The target is a barstar (barnase inhibitor) domain-containing protein from Hymenobacter.

Target sequence, whose residues appear without a prefix: MALDVYWKNYQTASKLGSIEIDTPLENLLYDFGQQVGFPVDPYGSTRLYPTQWERLIVMADSSGFPTQQLRHIQAAIPADQPQGILILEGD

Starting antibody Fv, numbered sequentially along the heavy (H:) and light (L:) chains: VH: EVQLQESGPSLVKPSQTLSLTCSVTGDSVTNDFWSWIRKFPGNKLEYMGYIAYDGGTGYHPSLKSRISITRDTSKNQHYLQLSSVTTEDTATYYCANLFYGYWGEGTLVTVSA VL: DIVLTQSPATLSVTPGDSVSLSCRASQSVSEFLHWYQQKSHESPRLLIKYATRLHSGIPSRFSGSGSGTDFTLSINSVETEDFGMYFCQQDRVGPYTFGGGTKLEIK

All structures and binding changes below were predicted by computation, and none was measured.

The first mutant combined H:N31Y and L:Y50K. In CDR-H1, H:N31 had hydrogen-bonded to target Y49, and in CDR-L2, L:Y50 had rested against Y6 and E89. The predicted effect on affinity was strongly detrimental. H:Y31 shifted to R47, lying against it and bonding to its backbone, while L:K50 kept Y6 and formed a salt bridge with E89. The new charge pair may have been poor compensation for losing an aromatic ring and the bonds that H:N31 and neighbouring H:D32 had made to Y49.

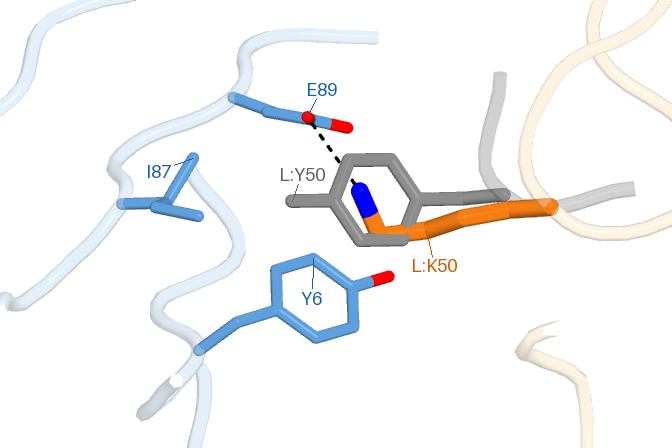
L:Y50K near target Y6, I87 and E89, with the old side chain gray, the new one orange and target residues blue. These views use one predicted model apiece and draw its polar contacts as dashes; the discussion ignores those that don't recur across predictions.

Next came H:S35M and L:R92K. H:S35 had no persistent target contact, while L:R92 in CDR-L3 bonded to the backbone of A13. What the pair produced was tighter predicted binding, and this mutant became the parent sequence. H:M35 also stayed off the target, and L:K92 preserved the A13 bonds and the positive charge. Elsewhere, H:N31 gained contact with R47, and H:F99 moved from S45, T46 and R47 to K8 and I85. The benefit may have been indirect, through repacking of CDR-H3.

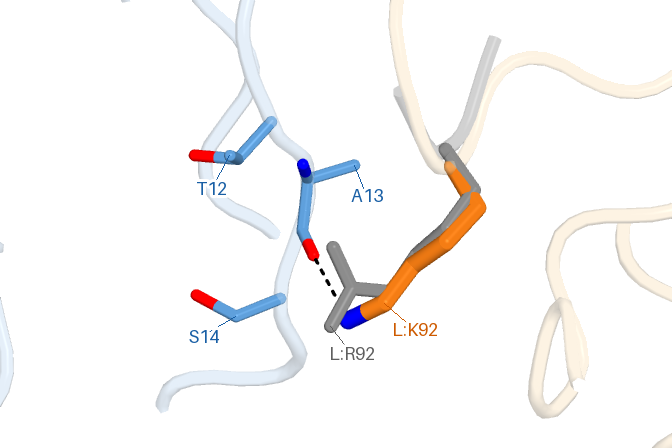
L:R92K beside target T12, A13 and S14.

H:N31Y was then paired with L:R53Y. H:N31 touched R47 and bonded to Y49, while L:R53 in CDR-L2 formed a salt bridge with D4, lay against E89 and bonded to the G90 backbone. With these edits in place, the binder was predicted to underperform the parent sequence by a wide margin. H:Y31 only grazed its partners. L:Y53 still reached D4 and E89, but a neutral ring probably suited this acidic patch less well than arginine.

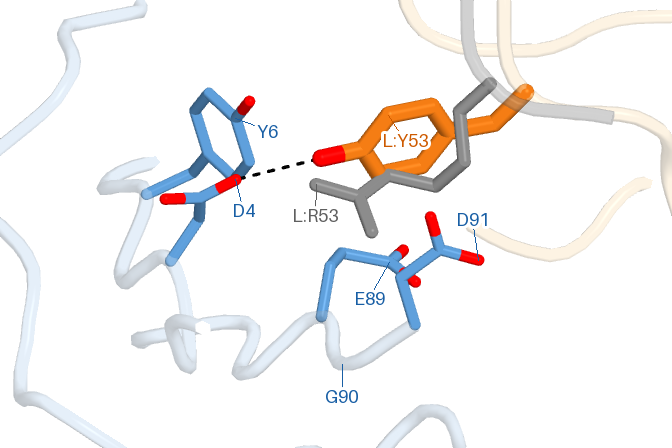
L:R53Y among target D4, Y6, E89, G90 and D91.

L:K92Y and L:Y96Q both altered CDR-L3, where L:K92 bonded to A13 and L:Y96 lay against Y10 and bonded to its backbone. After these edits, the modelled binder held the target far more loosely than the parent sequence did. L:Y92 kept only the main-chain bond to A13, and L:Q96 scarcely reached Y10. Glutamine can form hydrogen bonds, but it probably could not replace the broad face of a ring.

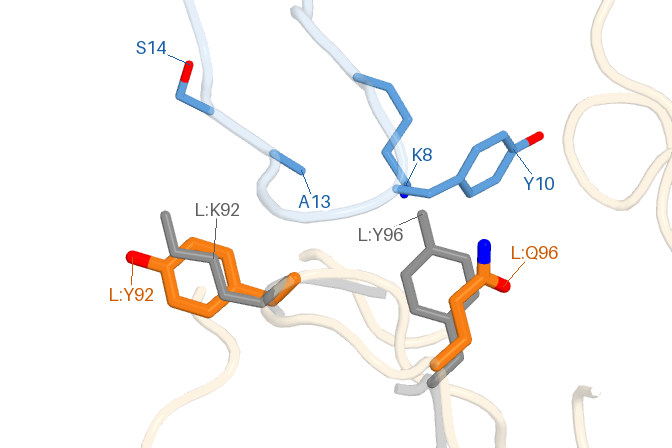
L:K92Y and L:Y96Q with target K8, Y10, A13 and S14.

Another mutant carried H:Y53F and L:Y50L. H:Y53 in CDR-H2 sat against Y49, Q83 and I85 and bonded to the G84 backbone, while L:Y50 now touched Y6, K8 and E89 and bonded to K8. Following these edits, the complex was predicted to be much less stable. H:F53 kept its packing without the G84 bond, and L:L50 lost K8 altogether. Both edits removed a hydroxyl, suggesting that nonpolar bulk alone was insufficient at one or both sites.

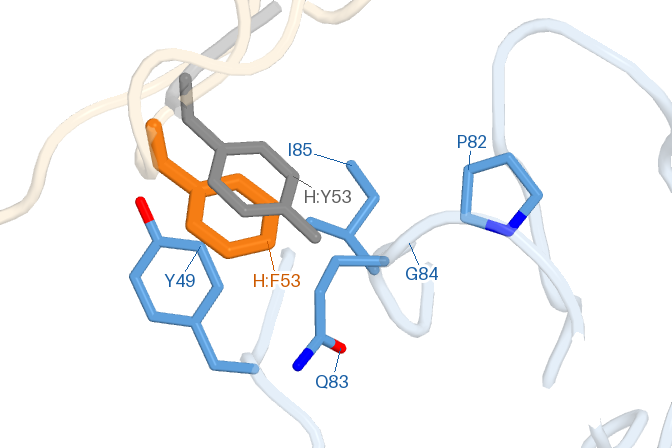
H:Y53F with target Y49, P82, Q83, G84 and I85.

H:F33S and L:E31S changed the first CDR of each chain. H:F33 had nestled against N9, Y10 and I85, and L:E31 had touched and hydrogen-bonded to Y6. The computed outcome for target engagement was a large loss. The mutant could not be placed reliably on the target, so its contacts were unknown. Serine was plausibly too short to fill the ring's space or to reach Y6.

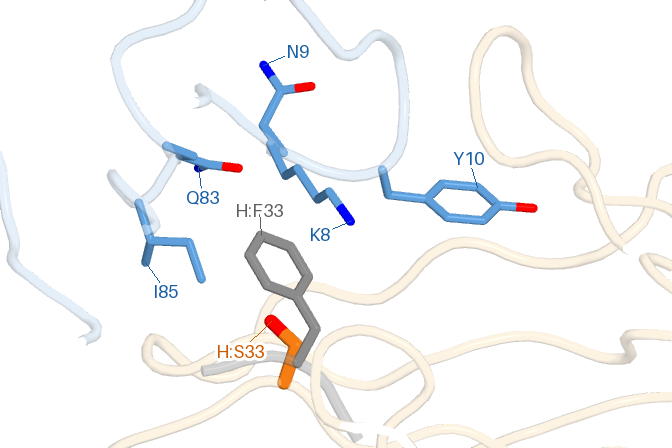
H:F33S laid onto the parent sequence's pose, near target K8, N9, Y10, Q83 and I85.

H:Y50M and L:D91M replaced a CDR-H2 ring that lay against Y10 and a CDR-L3 carboxylate that formed a salt bridge with K8. The expected effect on affinity was severely detrimental. H:M50 still touched Y10, but L:M91 merely brushed A13, and K8 paired with H:D32 instead. Removing the lysine's original charge partner probably disturbed the surrounding interface, although the lost ring could also have mattered.

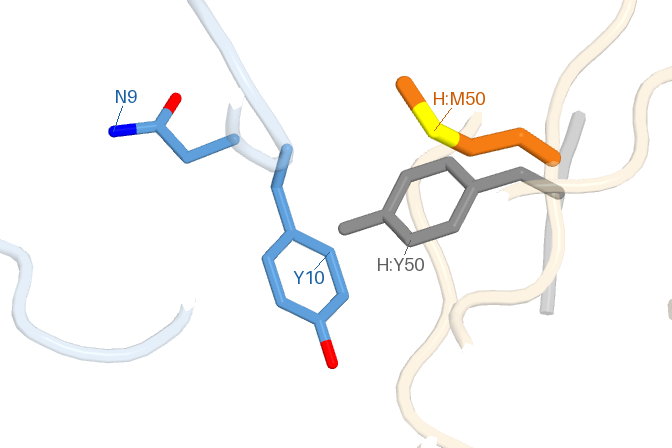
H:Y50M beside target N9 and Y10.

H:F33Y and H:Y100F added a hydroxyl to one ring and removed it from another. H:F33 contacted N9, Y10 and I85, while H:Y100 in CDR-H3 contacted I87. What they produced was stronger predicted binding, and the mutant became the new parent sequence. H:Y33 retained only N9, whereas H:F100 spread across S45, T46, R47 and I87. Without its hydroxyl, that ring may have settled more easily against these strands, though neither edit was tested alone.

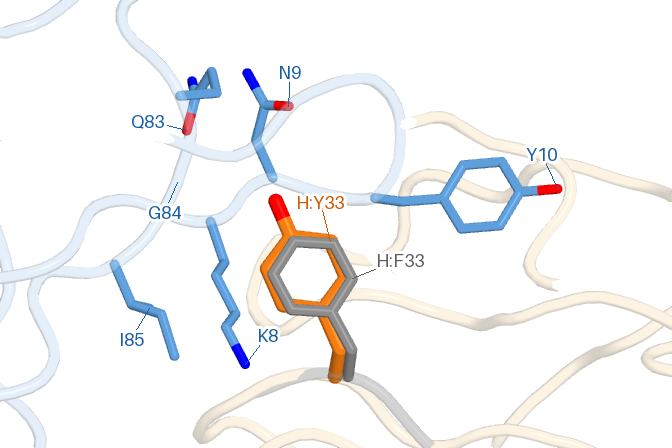
H:F33Y with target K8, N9, Y10, Q83, G84 and I85.

The reversion H:M35S came with L:V93I. H:M35 lacked a lasting target contact, and L:V93 in CDR-L3 only skimmed Y10 and Q11. With both in place, the binder roughly matched the parent sequence in predicted affinity, and neither edit was kept. H:S35 bonded to Y10, L:I93 skimmed Q11, and L:G94 lost its backbone bond to Y10. These changes may have cancelled out, and methionine at H:35 appeared dispensable in this background.

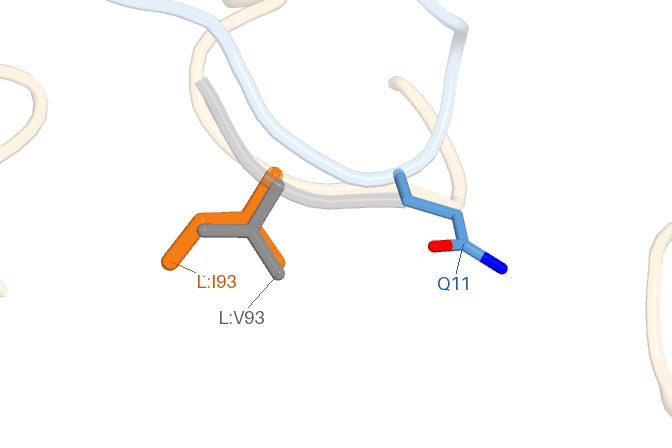
L:V93I next to target Q11.

H:D32Q and L:K49S each removed a charge. H:D32 had a salt bridge to R47 and a backbone bond to Y49, while the framework residue L:K49 had a salt bridge to E89 and a hydrogen bond to S45. After these edits, the binder was predicted to grip more loosely than the parent sequence. H:Q32 hardly touched R47, L:S49 fell out of contact, and H:D27 also lost its salt bridge to R47. Poorer charge complementarity was the likely cause.

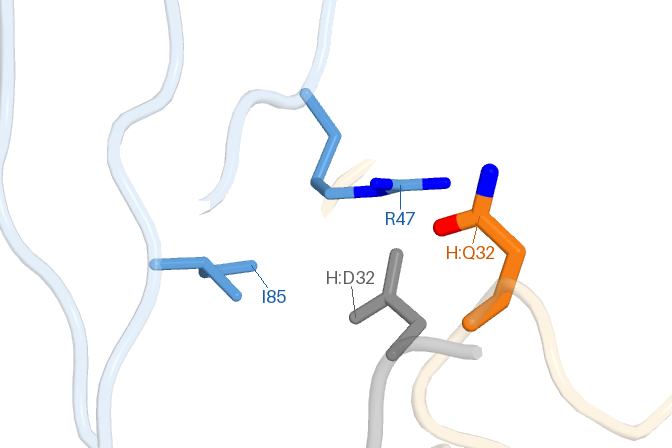
H:D32Q near target R47 and I85.

H:A52G in CDR-H2 and L:S30D in CDR-L1 altered residues with no consistent target contact. Following these edits, the modelled complex was about equally stable, and the parent sequence stayed unchanged. Neither new residue engaged the target, which probably explained why a lost methyl group and an added charge were tolerated.

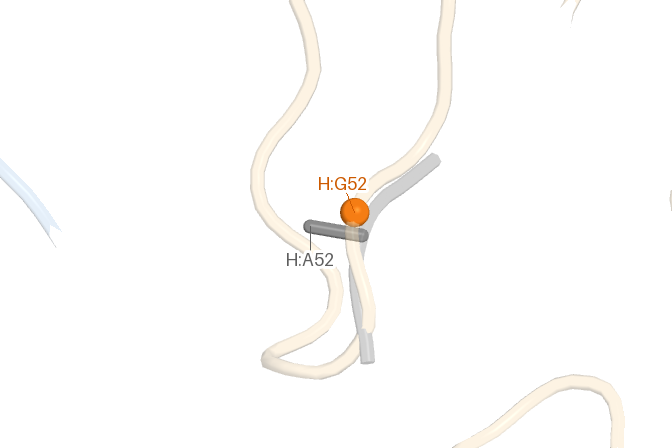
H:A52G, with no target residue close enough to be drawn.

L:H55E was combined with L:V93I. L:H55 in CDR-L2 stood clear of the target, and L:V93 lightly touched Y10 and Q11. The predicted outcome for engagement was essentially no change, and the edits were dropped. L:E55 found no partner, and L:I93 again just brushed Q11. Both side chains seemed too peripheral to matter much.

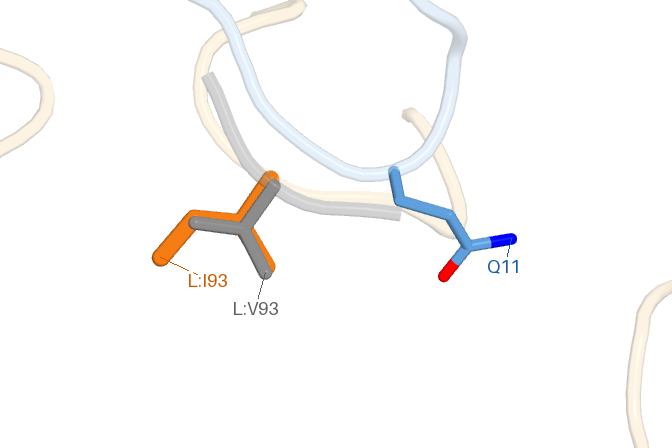
L:V93I, here paired with L:H55E, beside target Q11.

In the mutant with H:T30Y and L:G94N, the original CDR-H1 threonine had grazed Y49, and the CDR-L3 glycine had made main-chain bonds with Y10 and Q11. The computed effect on affinity was detrimental. H:Y30 made no lasting contact, while L:N94 leaned on Y10 without the backbone bonds. Glycine, having no side chain, may have allowed the close approach or loop shape that those bonds required.

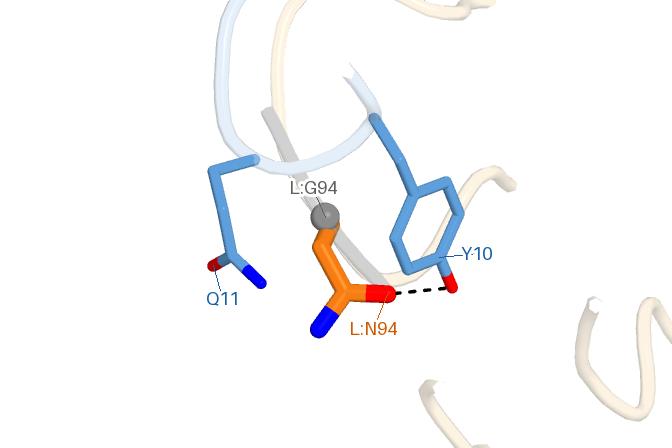
L:G94N with target Y10 and Q11.

H:D54Y and L:F32Y introduced tyrosines in CDR-H2 and CDR-L1. H:D54 had only marginal contact with Q83, whereas L:F32 lay against Y6, K8, A13 and S14. What resulted was much weaker predicted binding. Yet H:Y54 settled against Q83, and L:Y32 kept its neighbours while adding bonds to the backbones of S14 and K15. The contacts did not explain this result, a reminder that extra interactions need not improve a design.

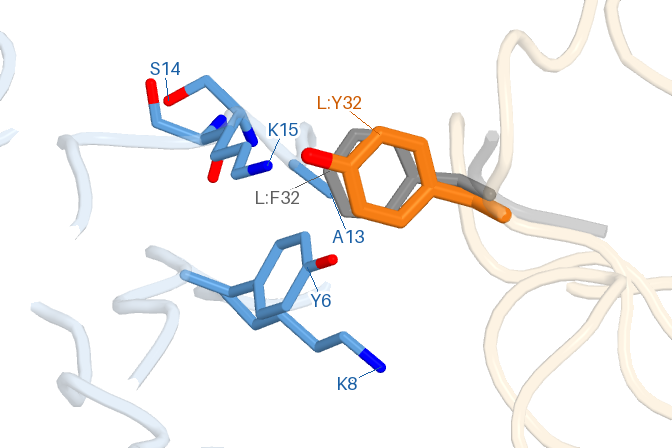
L:F32Y among target Y6, K8, A13, S14 and K15.

H:D32L was joined by H:Y53K. H:D32 paired with R47 and bonded to Y49, while H:Y53 lay against Y49, G84 and I85 and bonded to Q83 and the G84 backbone. With these edits in place, the binder was expected to underperform the parent sequence. H:L32 touched R47 but lost the salt bridge and the Y49 bond. H:K53 kept much of the packing and the G84 bond, but not the bond to Q83. The missing polar interactions probably contributed.

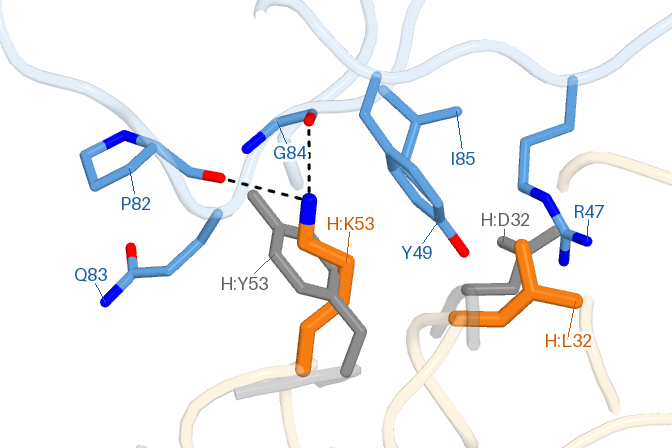
H:Y53K and H:D32L with target R47, Y49, P82, Q83, G84 and I85.

L:Y50A and L:K92Y replaced the ring spanning Y6, K8 and E89 and the lysine bonded to A13. After these edits, the modelled hold on the target was far looser than that of the parent sequence. L:A50 barely reached Y6, and L:Y92 again kept only the main-chain bond. Lysine, leucine and alanine at L:50 had now all accompanied large predicted losses, pointing to a need for tyrosine, although each had come with another edit.

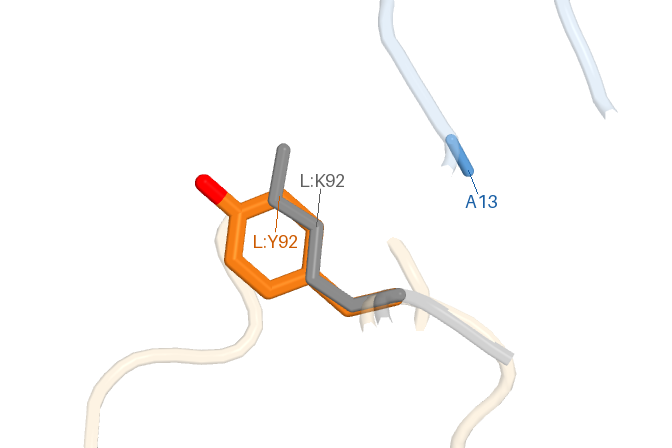
L:K92Y beside target A13.

H:D32N and L:D91R changed the aspartates that formed salt bridges with R47 and K8, respectively. Following these edits, the complex was predicted to be far less stable. No dependable binding pose emerged, so new contacts could not be assigned. Asparagine removed the charge facing R47, and arginine would presumably have repelled K8.

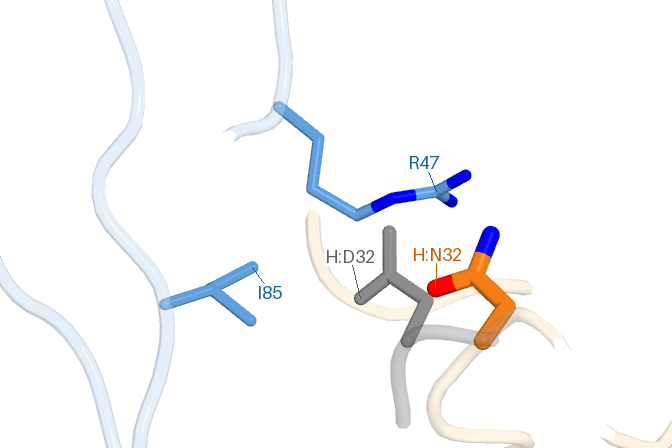
H:D32N laid onto the parent sequence's pose, near target R47 and I85.

The best design overall carried H:F33Y, H:S35M, H:Y100F and L:R92K. It was predicted to bind far better than the starting antibody, with a confidently modelled interface.

Its sequence: VH: EVQLQESGPSLVKPSQTLSLTCSVTGDSVTNDYWMWIRKFPGNKLEYMGYIAYDGGTGYHPSLKSRISITRDTSKNQHYLQLSSVTTEDTATYYCANLFFGYWGEGTLVTVSA VL: DIVLTQSPATLSVTPGDSVSLSCRASQSVSEFLHWYQQKSHESPRLLIKYATRLHSGIPSRFSGSGSGTDFTLSINSVETEDFGMYFCQQDKVGPYTFGGGTKLEIK

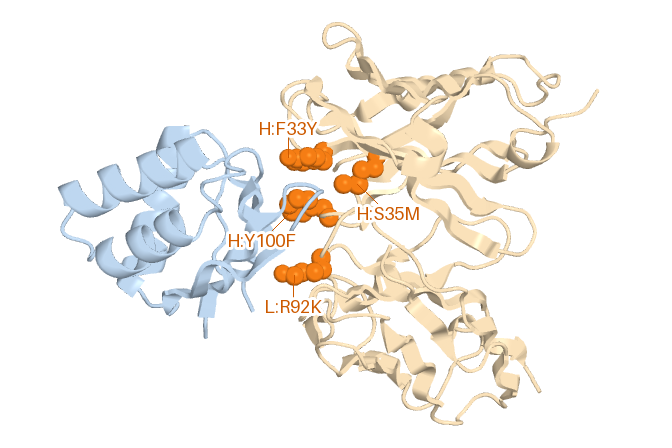
The whole final complex, with the target pale blue, the binder pale orange and side chains that differ from the start as orange spheres.

For this target, the predictions favored matched charges set among aromatic rings, although paired edits left individual contributions uncertain. Acidic side chains suited H:D27 and H:D32 opposite R47, and L:D91 opposite K8. Basic ones suited L:K49 and L:R53 opposite E89 and D4. Tyrosines at L:Y50, H:Y53 and L:Y96 supplied both packing and hydrogen bonds, while phenylalanines at L:F32, H:F99 and H:F100 covered the target's strands. Rings at H:Y33 and H:Y50 met the N9–Y10 loop, and the polar H:N31 and L:E31 bonded to Y49 and Y6. In CDR-L3, the favored arrangement used L:K92 and L:G94 to bond with the target backbone at A13, Y10 and Q11.

The predictions argued against neutralizing or reversing the paired charges, shrinking the contact rings, replacing L:G94 or placing tyrosine at H:31 or L:92. Edits at the margins changed little, and the predicted gains came from mutants that kept the salt bridges and made conservative swaps at the contact positions.